Reading an antibody interface on the rdc5 carrier domain

The target is the carrier domain of rdc5, a reducing polyketide synthase from Metacordyceps chlamydosporia. The site spans helices and their neighboring loops, with a mix of charged, polar and hydrophobic side chains.

Target sequence: AAGPIITKALVSKLAKILQVPPSEIDSSRPMYRYGVDSLVAIEVRNWITKEMSANMSLMDILGAMPMEQFAVQIAKKS

The binder is an antibody Fv, starting from this design: VH: QITLKESGPTLVKPTQTLTLTCTVSGFSLTSADVHWIRQPPGKALEWLGVIEVSGYTFYNAAFMSRLTITKDNSKNQVVLTMNNMDPVDTATYYCARTELRLLRFDYWGQGTLVTVSS VL: DIQMTQSPSSLSASVGDRVTITCKASQDIYDDVAWYQQKPGKAPKLLIYDATTLQTGVPDRFSGSGYGTDFTFTISSLQPEDIATYFCQQENSLLRTFGQGTKLEIK

Predicted structure:
Amino acid sequence: AAGPIITKALVSKLAKILQVPPSEIDSSRPMYRYGVDSLVAIEVRNWITKEMSANMSLMDILGAMPMEQFAVQIAKKS
Amino acid sequence: QITLKESGPTLVKPTQTLTLTCTVSGFSLTSADVHWIRQPPGKALEWLGVIEVSGYTFYNAAFMSRLTITKDNSKNQVVLTMNNMDPVDTATYYCARTELRLLRFDYWGQGTLVTVSS
Amino acid sequence: DIQMTQSPSSLSASVGDRVTITCKASQDIYDDVAWYQQKPGKAPKLLIYDATTLQTGVPDRFSGSGYGTDFTFTISSLQPEDIATYFCQQENSLLRTFGQGTKLEIK
Repeated sequence: AAGPIITKALVSKLAKILQVPPSEIDSSRPMYRYGVDSLVAIEVRNWITKEMSANMSLMDILGAMPMEQFAVQIAKKS
Repeated sequence: QITLKESGPTLVKPTQTLTLTCTVSGFSLTSADVHWIRQPPGKALEWLGVIEVSGYTFYNAAFMSRLTITKDNSKNQVVLTMNNMDPVDTATYYCARTELRLLRFDYWGQGTLVTVSS
Repeated sequence: DIQMTQSPSSLSASVGDRVTITCKASQDIYDDVAWYQQKPGKAPKLLIYDATTLQTGVPDRFSGSGYGTDFTFTISSLQPEDIATYFCQQENSLLRTFGQGTKLEIK
């Protein structure tokens, strides 16, 4: 069950980039909800490529996909 | 006082290129993103695109082949260029802002009506 | 694309009436809805964001509710200065989409 592990890592990484506590990020919602812009999206994509060997698009990161669903996609592509 | 104001031609012939300028005051283009939105007569508003603080742009896929947004931070200007205008592009064009990391449009320009006809 | 279906398209009411306008999203957008007021010839003005939060300076006779796909905008007691078109907007994704608007008139 890689999805929940990846979700937790994604929330932790996003929280660090945005400089907010992880508890303020609801993983059932899209990342865009939290004000992710192109620069943050590029940083997240690069981190996913490096740490998880998965290629996700900027439009996936900026789109309406909830973080939990996004994590499942990362798992499928890693 | 935060203001945005659209300026440019009000009449454009089919196939011509539309250029609109959004001039902002009361805030810096280094602290907020600027979006272009239009409203055809009797229809819903349509989001066209955004230029971010960083200069990065995103466009509505329906328009991206003929749409360019640029800005000059020192002139407080954001410019919309839209190629190959057609009568269906007749609309009121607005610029609106979002503060960094906020999603809502807190200030809008008054809009400018652009008519596309022979 | 997330479609926002707004109703009614027009509405006539008396001063003091309770006014209700609805928006329905074509998919779950949680509470990612904003409501705007636009008077003729004027820029749109943000009233409500995150479905229920009043923008600073907006009178509390304006309210919003809803979660998921069904959203409601309410004016608890209509005032003469509330003559305007009102529209909803989803902000769930980069591509914003809007309701077609409700033209509100005083009879």

Every structure and binding outcome here comes from computation rather than experiment. Binder residues are marked HC for heavy chain or LC for light chain, while unmarked residues belong to the target. Numbering is sequential along each chain. Each candidate is compared with the parent, meaning the best design so far.

Does LC L94I, at a CDR-L3 leucine resting on target Tyr32, reduce affinity? No, predicted affinity increases, and this candidate becomes the parent. The isoleucine keeps Tyr32, packs against Leu62 and makes a backbone-to-backbone hydrogen bond with it, while HC Phe58 picks up Leu58. Branching closer to the backbone may seat the loop better on this hydrophobic patch.

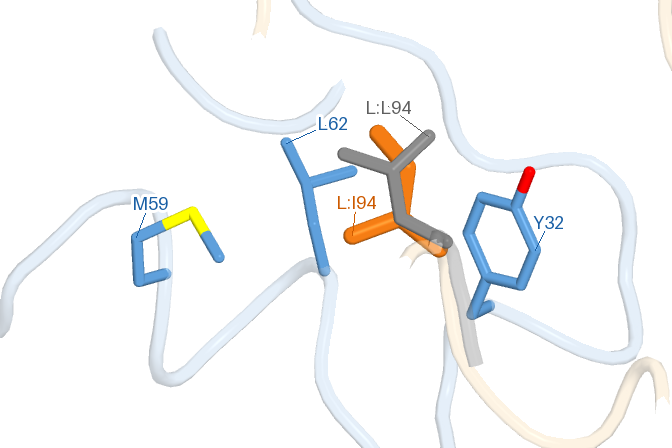
LC L94I near target Tyr32, Met59 and Leu62, with the old side chain gray, the new one orange and target residues blue. Each close-up shows one of several predicted models, with close polar atoms joined by dashes; some don't hold up in repeat predictions, and the text doesn't count them.

LC Asp32, in CDR-L1, forms salt bridges with Arg29 and Arg33. Does LC D32G leave binding unchanged? No, modelled binding rises sharply, and the substitution is kept. Glycine only grazes Arg33, but LC Tyr30 now meets Pro30, LC Tyr67 hydrogen bonds to Arg29, and LC Asn92 lies against Arg33. Removing the side chain probably lets its neighbors settle closer, which can be worth more than charge pairing.

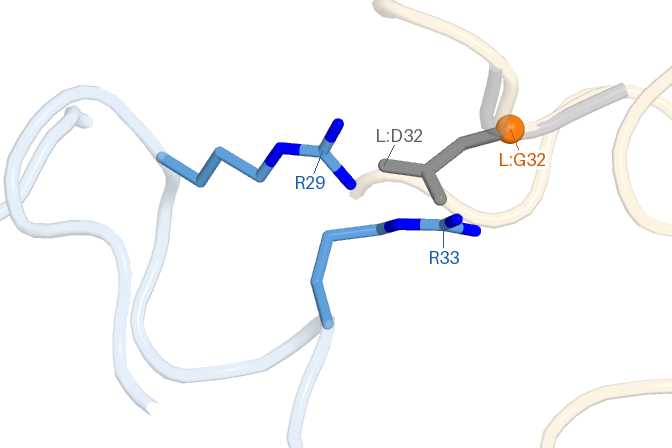
LC D32G beside target Arg29 and Arg33.

HC Leu100, in CDR-H3, has no lasting target contact, while LC Ser93 sits against Gly63 and Ala64. Would a candidate with HC L100Y and LC S93E be preferred over the parent? Yes, it is predicted to bind better, and both substitutions carry forward. The tyrosine brushes Asp37, and the glutamate keeps the serine's partners. This comparison alone cannot assign the gain to either.

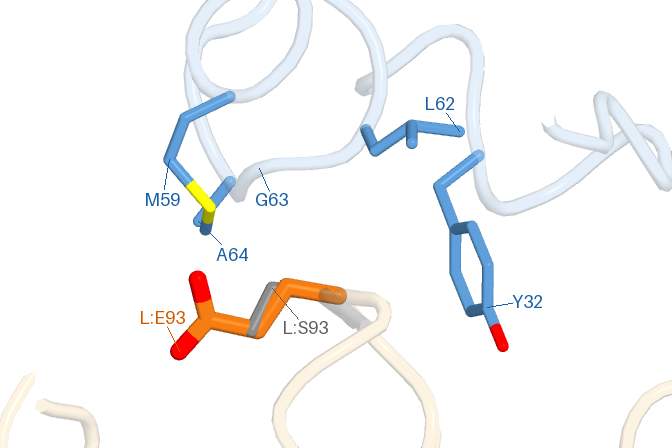
LC S93E with target Tyr32, Met59, Leu62, Gly63 and Ala64.

Does LC N92S, replacing a CDR-L3 asparagine packed against Pro30 and Arg33, reduce affinity? No, computed affinity increases, and the serine joins the parent. It lightly touches Pro30, Tyr32, Arg33, Gly63 and Ala64. LC Glu91 gains a backbone hydrogen bond to Arg33, although LC Tyr30 loses its bond to the Ser28 backbone. A smaller side chain seems to fit this enclosed spot more comfortably.

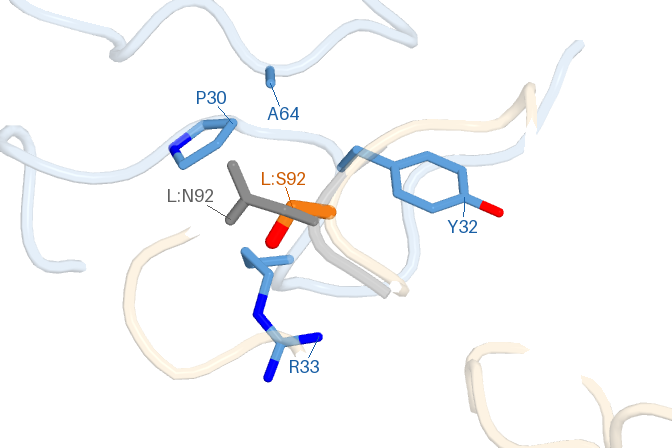
LC N92S among target Pro30, Tyr32, Arg33 and Ala64.

In CDR-L2, LC Asp50 makes a salt bridge with Arg33. Does LC D50G leave binding unchanged? No, predicted binding goes down, so the parent stays. Glycine makes no stable contact, and the LC Glu91 backbone bond to Arg33 also disappears. This aspartate may both offset the arginine's charge and hold it in place for another partner.

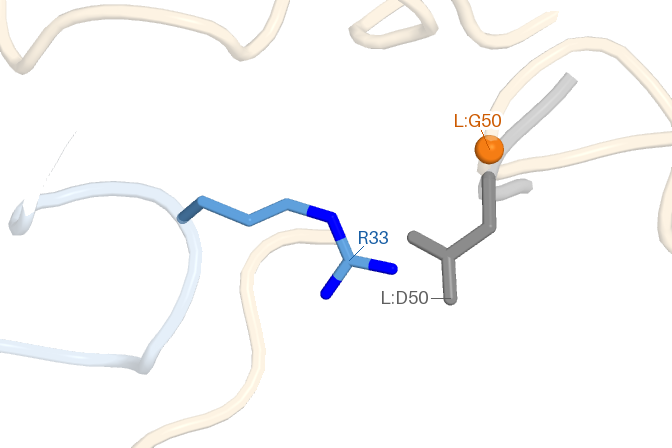
LC D50G beside target Arg33.

HC Tyr56, in CDR-H2, lies against Ser38 and Ile42. Would HC Y56H be preferred? No, the parent is expected to bind better. Histidine keeps Ser38 but loses Ile42, and LC Ile94 loses a contact with Met59. The smaller, more polar ring probably covers this helical surface less well.

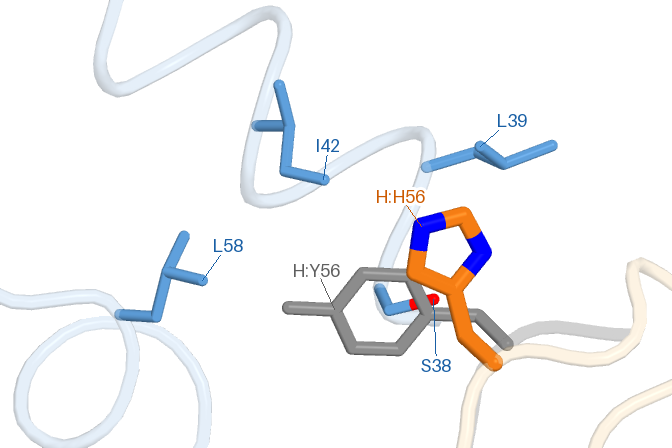
HC Y56H with target Ser38, Leu39, Ile42 and Leu58.

Does HC S54T, at a CDR-H2 serine touching Leu39, reduce affinity? Yes, modelled affinity decreases. Threonine still touches Leu39. Elsewhere, HC Phe58 gains Ser38 and LC Tyr67 packs against Arg29, while HC Arg101 loses Leu18. These mixed shifts do not clearly explain the decline.

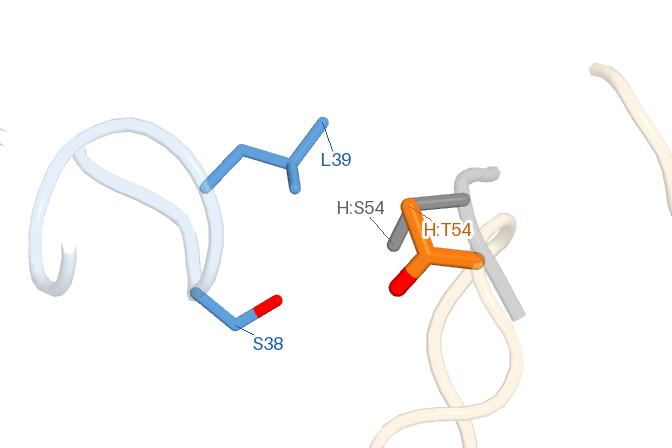
HC S54T beside target Ser38 and Leu39.

LC Ser92 makes glancing contact with Pro30, Tyr32, Arg33, Gly63 and Ala64. Does LC S92R leave binding unchanged? No, predicted binding falls steeply, and the complex cannot be modelled reliably. There are no new contacts to read, but a long, positive side chain would plausibly crowd this space and repel Arg33.

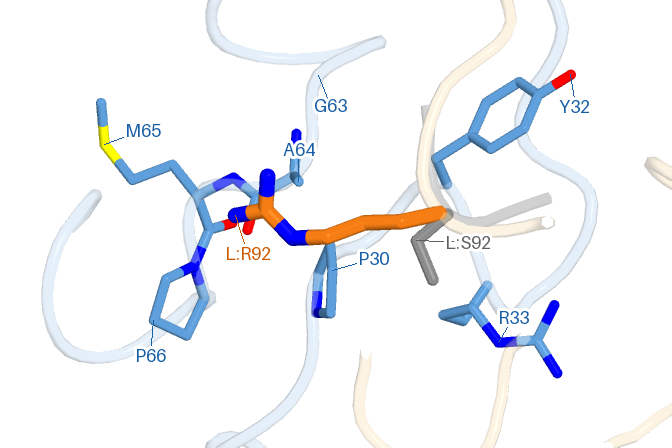
LC S92R laid onto the parent's pose, near target Pro30, Tyr32, Arg33 and Gly63 through Pro66.

In the parent, LC Asp31 of CDR-L1 forms salt bridges with Arg29 and Arg33. Would LC D31Y be preferred? No, the parent is predicted to bind far better. Tyrosine rests against Arg29 without the salt bridges, and LC Arg96 loses its packing against Tyr32. A neutral ring appears to be a poor replacement for negative charge here.

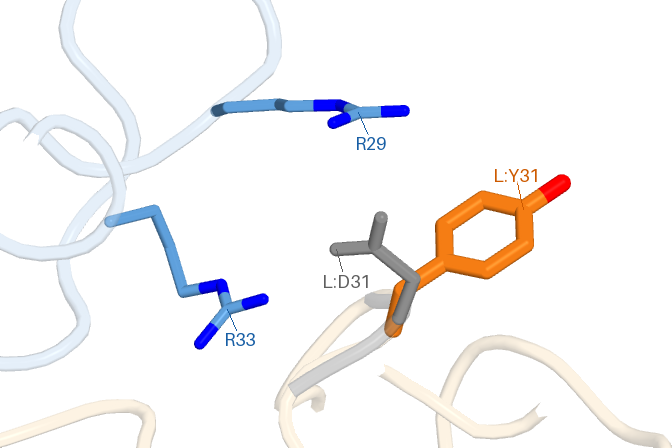
LC D31Y beside target Arg29 and Arg33.

HC Glu52, in CDR-H2, packs against Ser38 and hydrogen bonds to its side chain and backbone, close to the like charge of Asp37. Does HC E52D reduce affinity? Yes, computed affinity decreases greatly. Aspartate keeps the hydrogen bonds but loses the packing. HC Phe58 gains Ser38, and HC Tyr100 packs and hydrogen bonds with Asp37, yet HC Arg101 leaves Leu18 and LC Arg96 stops packing against Tyr32. Reaching Ser38 with a shorter side chain may pull the rest of the interface out of position.

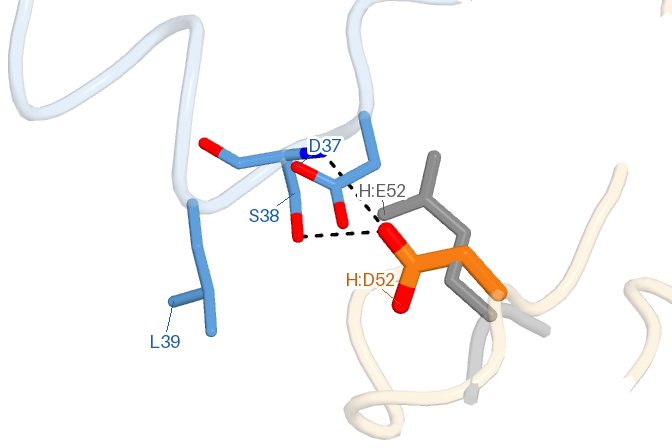
HC E52D with target Asp37, Ser38 and Leu39.

Does HC E52H, replacing that same Ser38-bonded glutamate, leave binding unchanged? No, predicted binding drops sharply, with no dependable bound structure. Histidine would remove the repulsion from Asp37, but its ring probably cannot reproduce the reach and hydrogen bonding of the carboxylate.

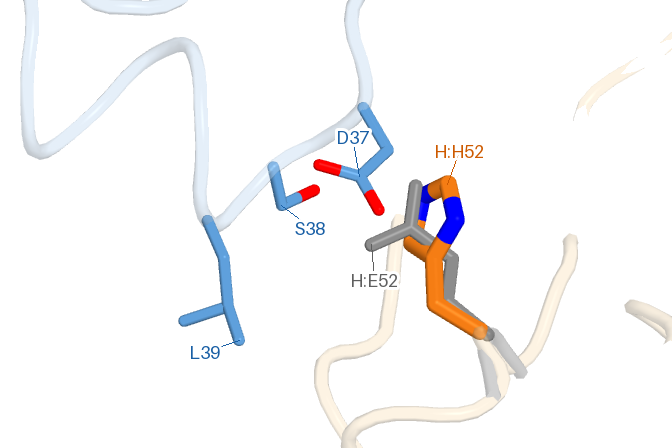
HC E52H laid onto the parent's pose, near target Asp37, Ser38 and Leu39.

HC Arg101, in CDR-H3, leans on Leu18, and LC Gly32 just reaches Arg33. Would HC R101S together with LC G32P be preferred? No, the parent is expected to bind much better, and the candidate's placement is uncertain. Serine could forfeit the Leu18 contact and proline could distort CDR-L1, but their effects cannot be separated.

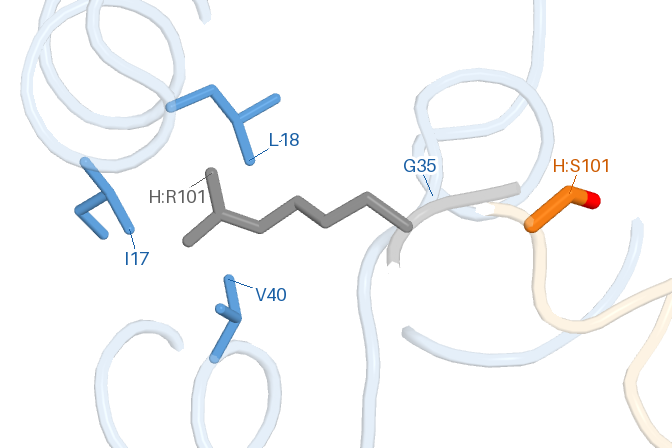
HC R101S laid onto the parent's pose, near target Ile17, Leu18, Gly35 and Val40.

LC Tyr30 packs against Pro30 and Pro66, and LC Glu93 against Gly63 and Ala64. Do LC Y30H and LC E93D together reduce affinity? No, predicted affinity seems steady, and the parent is retained. Histidine keeps Pro30 and trades Pro66 for Arg29 and a hydrogen bond to the Ser28 backbone. Aspartate keeps only Gly63. The gains and losses may roughly cancel.

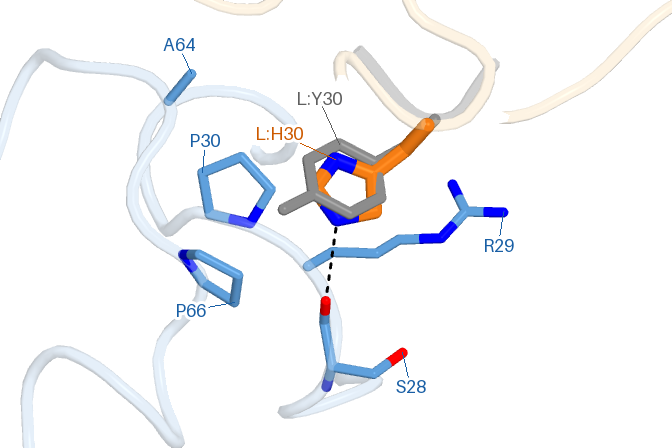
LC Y30H with target Ser28, Arg29, Pro30, Ala64 and Pro66.

Does HC Y100I, at the CDR-H3 tyrosine that skims Asp37, leave binding unchanged? No, modelled binding goes down. Isoleucine finds no lasting partner, and LC Arg96 loses its packing against Tyr32. Like the original leucine, it lacks the length and polar tip that probably let tyrosine reach the target.

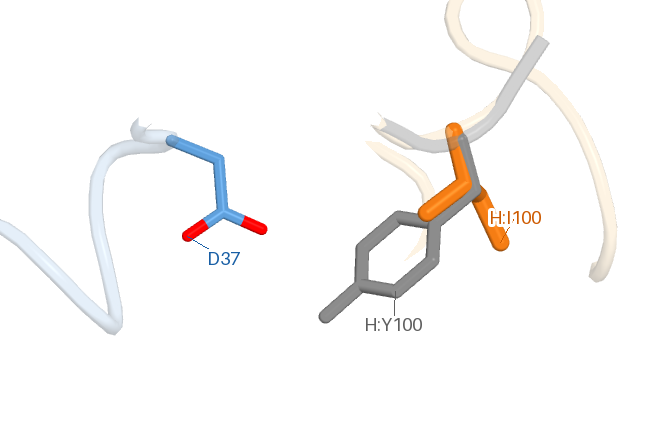
HC Y100I beside target Asp37.

LC E93S restores serine where glutamate touches Gly63 and Ala64. Would this candidate be preferred? No, neither it nor the parent is predicted to bind better, so glutamate stays. Serine contacts only Gly63, and HC Ser54 loses Leu39. This tolerance suggests that HC L100Y supplied most of the earlier paired gain, although neighboring LC position 92 has changed since then.

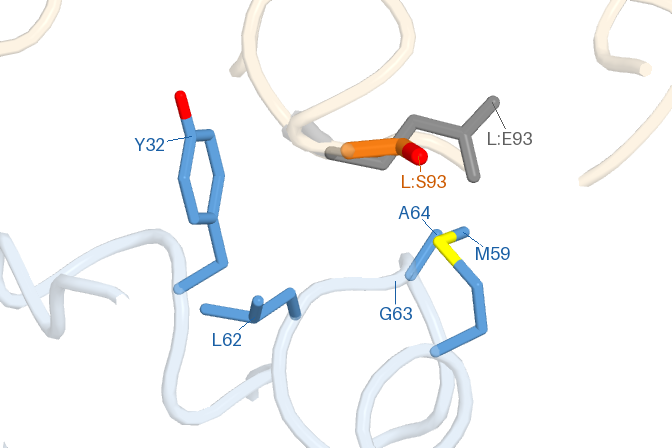
LC E93S with target Tyr32, Met59, Leu62, Gly63 and Ala64.

HC Glu52 hydrogen bonds with Ser38, and LC Glu91, in CDR-L3, has a backbone bond to Arg33. Do HC E52Y and LC E91Y together reduce affinity? Yes, computed affinity falls greatly, and no trustworthy pose emerges. The other substitutions at HC Glu52 make its loss a plausible cause, but a bulky ring at LC position 91 may also contribute.

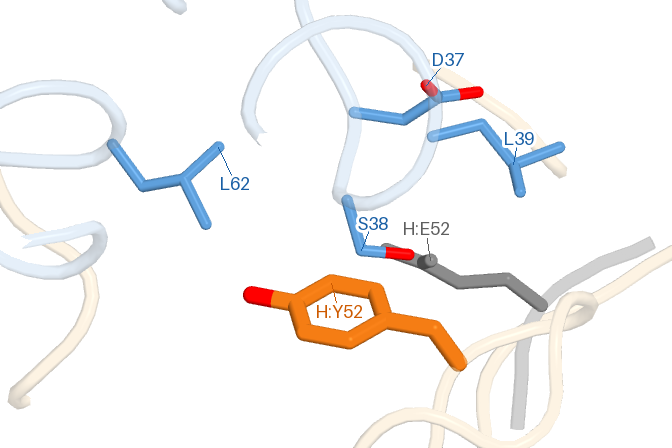
HC E52Y with target Asp37, Ser38, Leu39 and Leu62.

HC Leu102, in CDR-H3, has no consistent target contact, while LC Ser92 sits lightly between the Pro30 and Ala64 regions. Do HC L102S and LC S92I leave binding unchanged? No, predicted binding is much weaker. HC Ser102 also lacks a partner, while LC Ile92 presses on Pro30 and Ala64. HC Arg101 gains Gly35, but LC Glu91 loses its backbone bond to Arg33. Crowding at LC position 92 would fit the asparagine and arginine results, though the HC substitution may share responsibility.

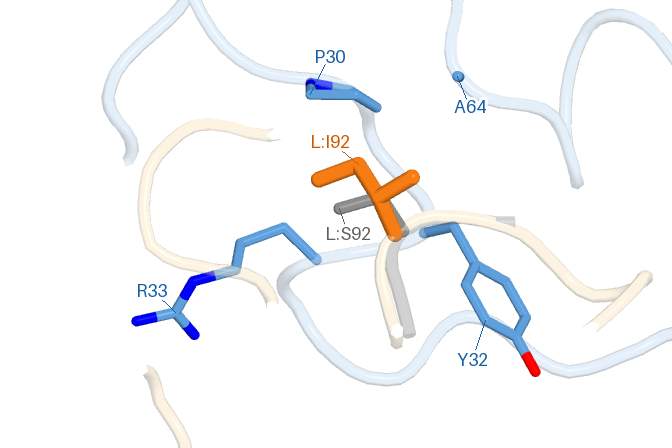
LC S92I among target Pro30, Tyr32, Arg33 and Ala64.

The best design overall carries HC L100Y with LC D32G, N92S, S93E and L94I. It is predicted to bind far better than the start, and its interface is modelled with confidence.

Final sequence: VH: QITLKESGPTLVKPTQTLTLTCTVSGFSLTSADVHWIRQPPGKALEWLGVIEVSGYTFYNAAFMSRLTITKDNSKNQVVLTMNNMDPVDTATYYCARTEYRLLRFDYWGQGTLVTVSS VL: DIQMTQSPSSLSASVGDRVTITCKASQDIYDGVAWYQQKPGKAPKLLIYDATTLQTGVPDRFSGSGYGTDFTFTISSLQPEDIATYFCQQESEILRTFGQGTKLEIK

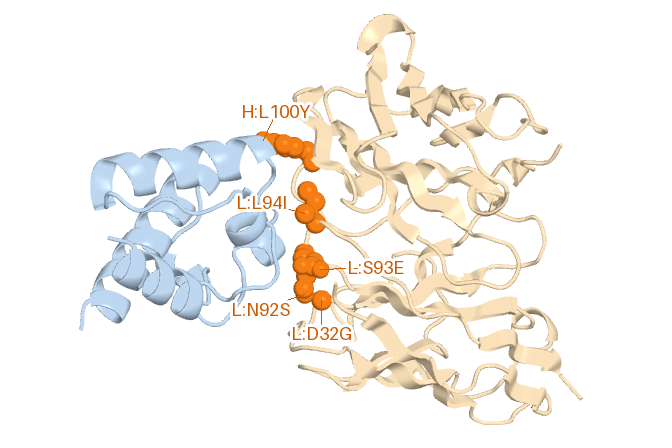
The final complex, with the target pale blue, the binder pale orange and side chains that differ from the start as orange spheres.

For this target, the predictions favor carefully placed negative charge. LC Asp31 and LC Asp50 serve the basic patch at Arg29 and Arg33, while HC Glu52 seems to need both its carboxylate and its full length to engage Ser38. Near the arginines, they also favor room, with glycine at LC position 32 and serine at LC position 92.

Around those polar contacts, the favored design has branched, hydrophobic LC Ile94 against Tyr32, Met59 and Leu62, aromatic HC Tyr56 against Ile42, small HC Ser54 beside Leu39, and HC Tyr100 near Asp37. HC Phe58, HC Arg101, HC Leu103 and LC Arg96 also line the interface, though none is tested alone. LC positions 30 and 93 appear more tolerant.

The predictions argue against bulk at LC position 92, removing the acids at LC positions 31 and 50, and replacing HC Glu52, even with aspartate. They also caution against keeping every salt bridge on principle, since the one position where glycine brings a large predicted gain, LC position 32, starts out paired with the target's arginines.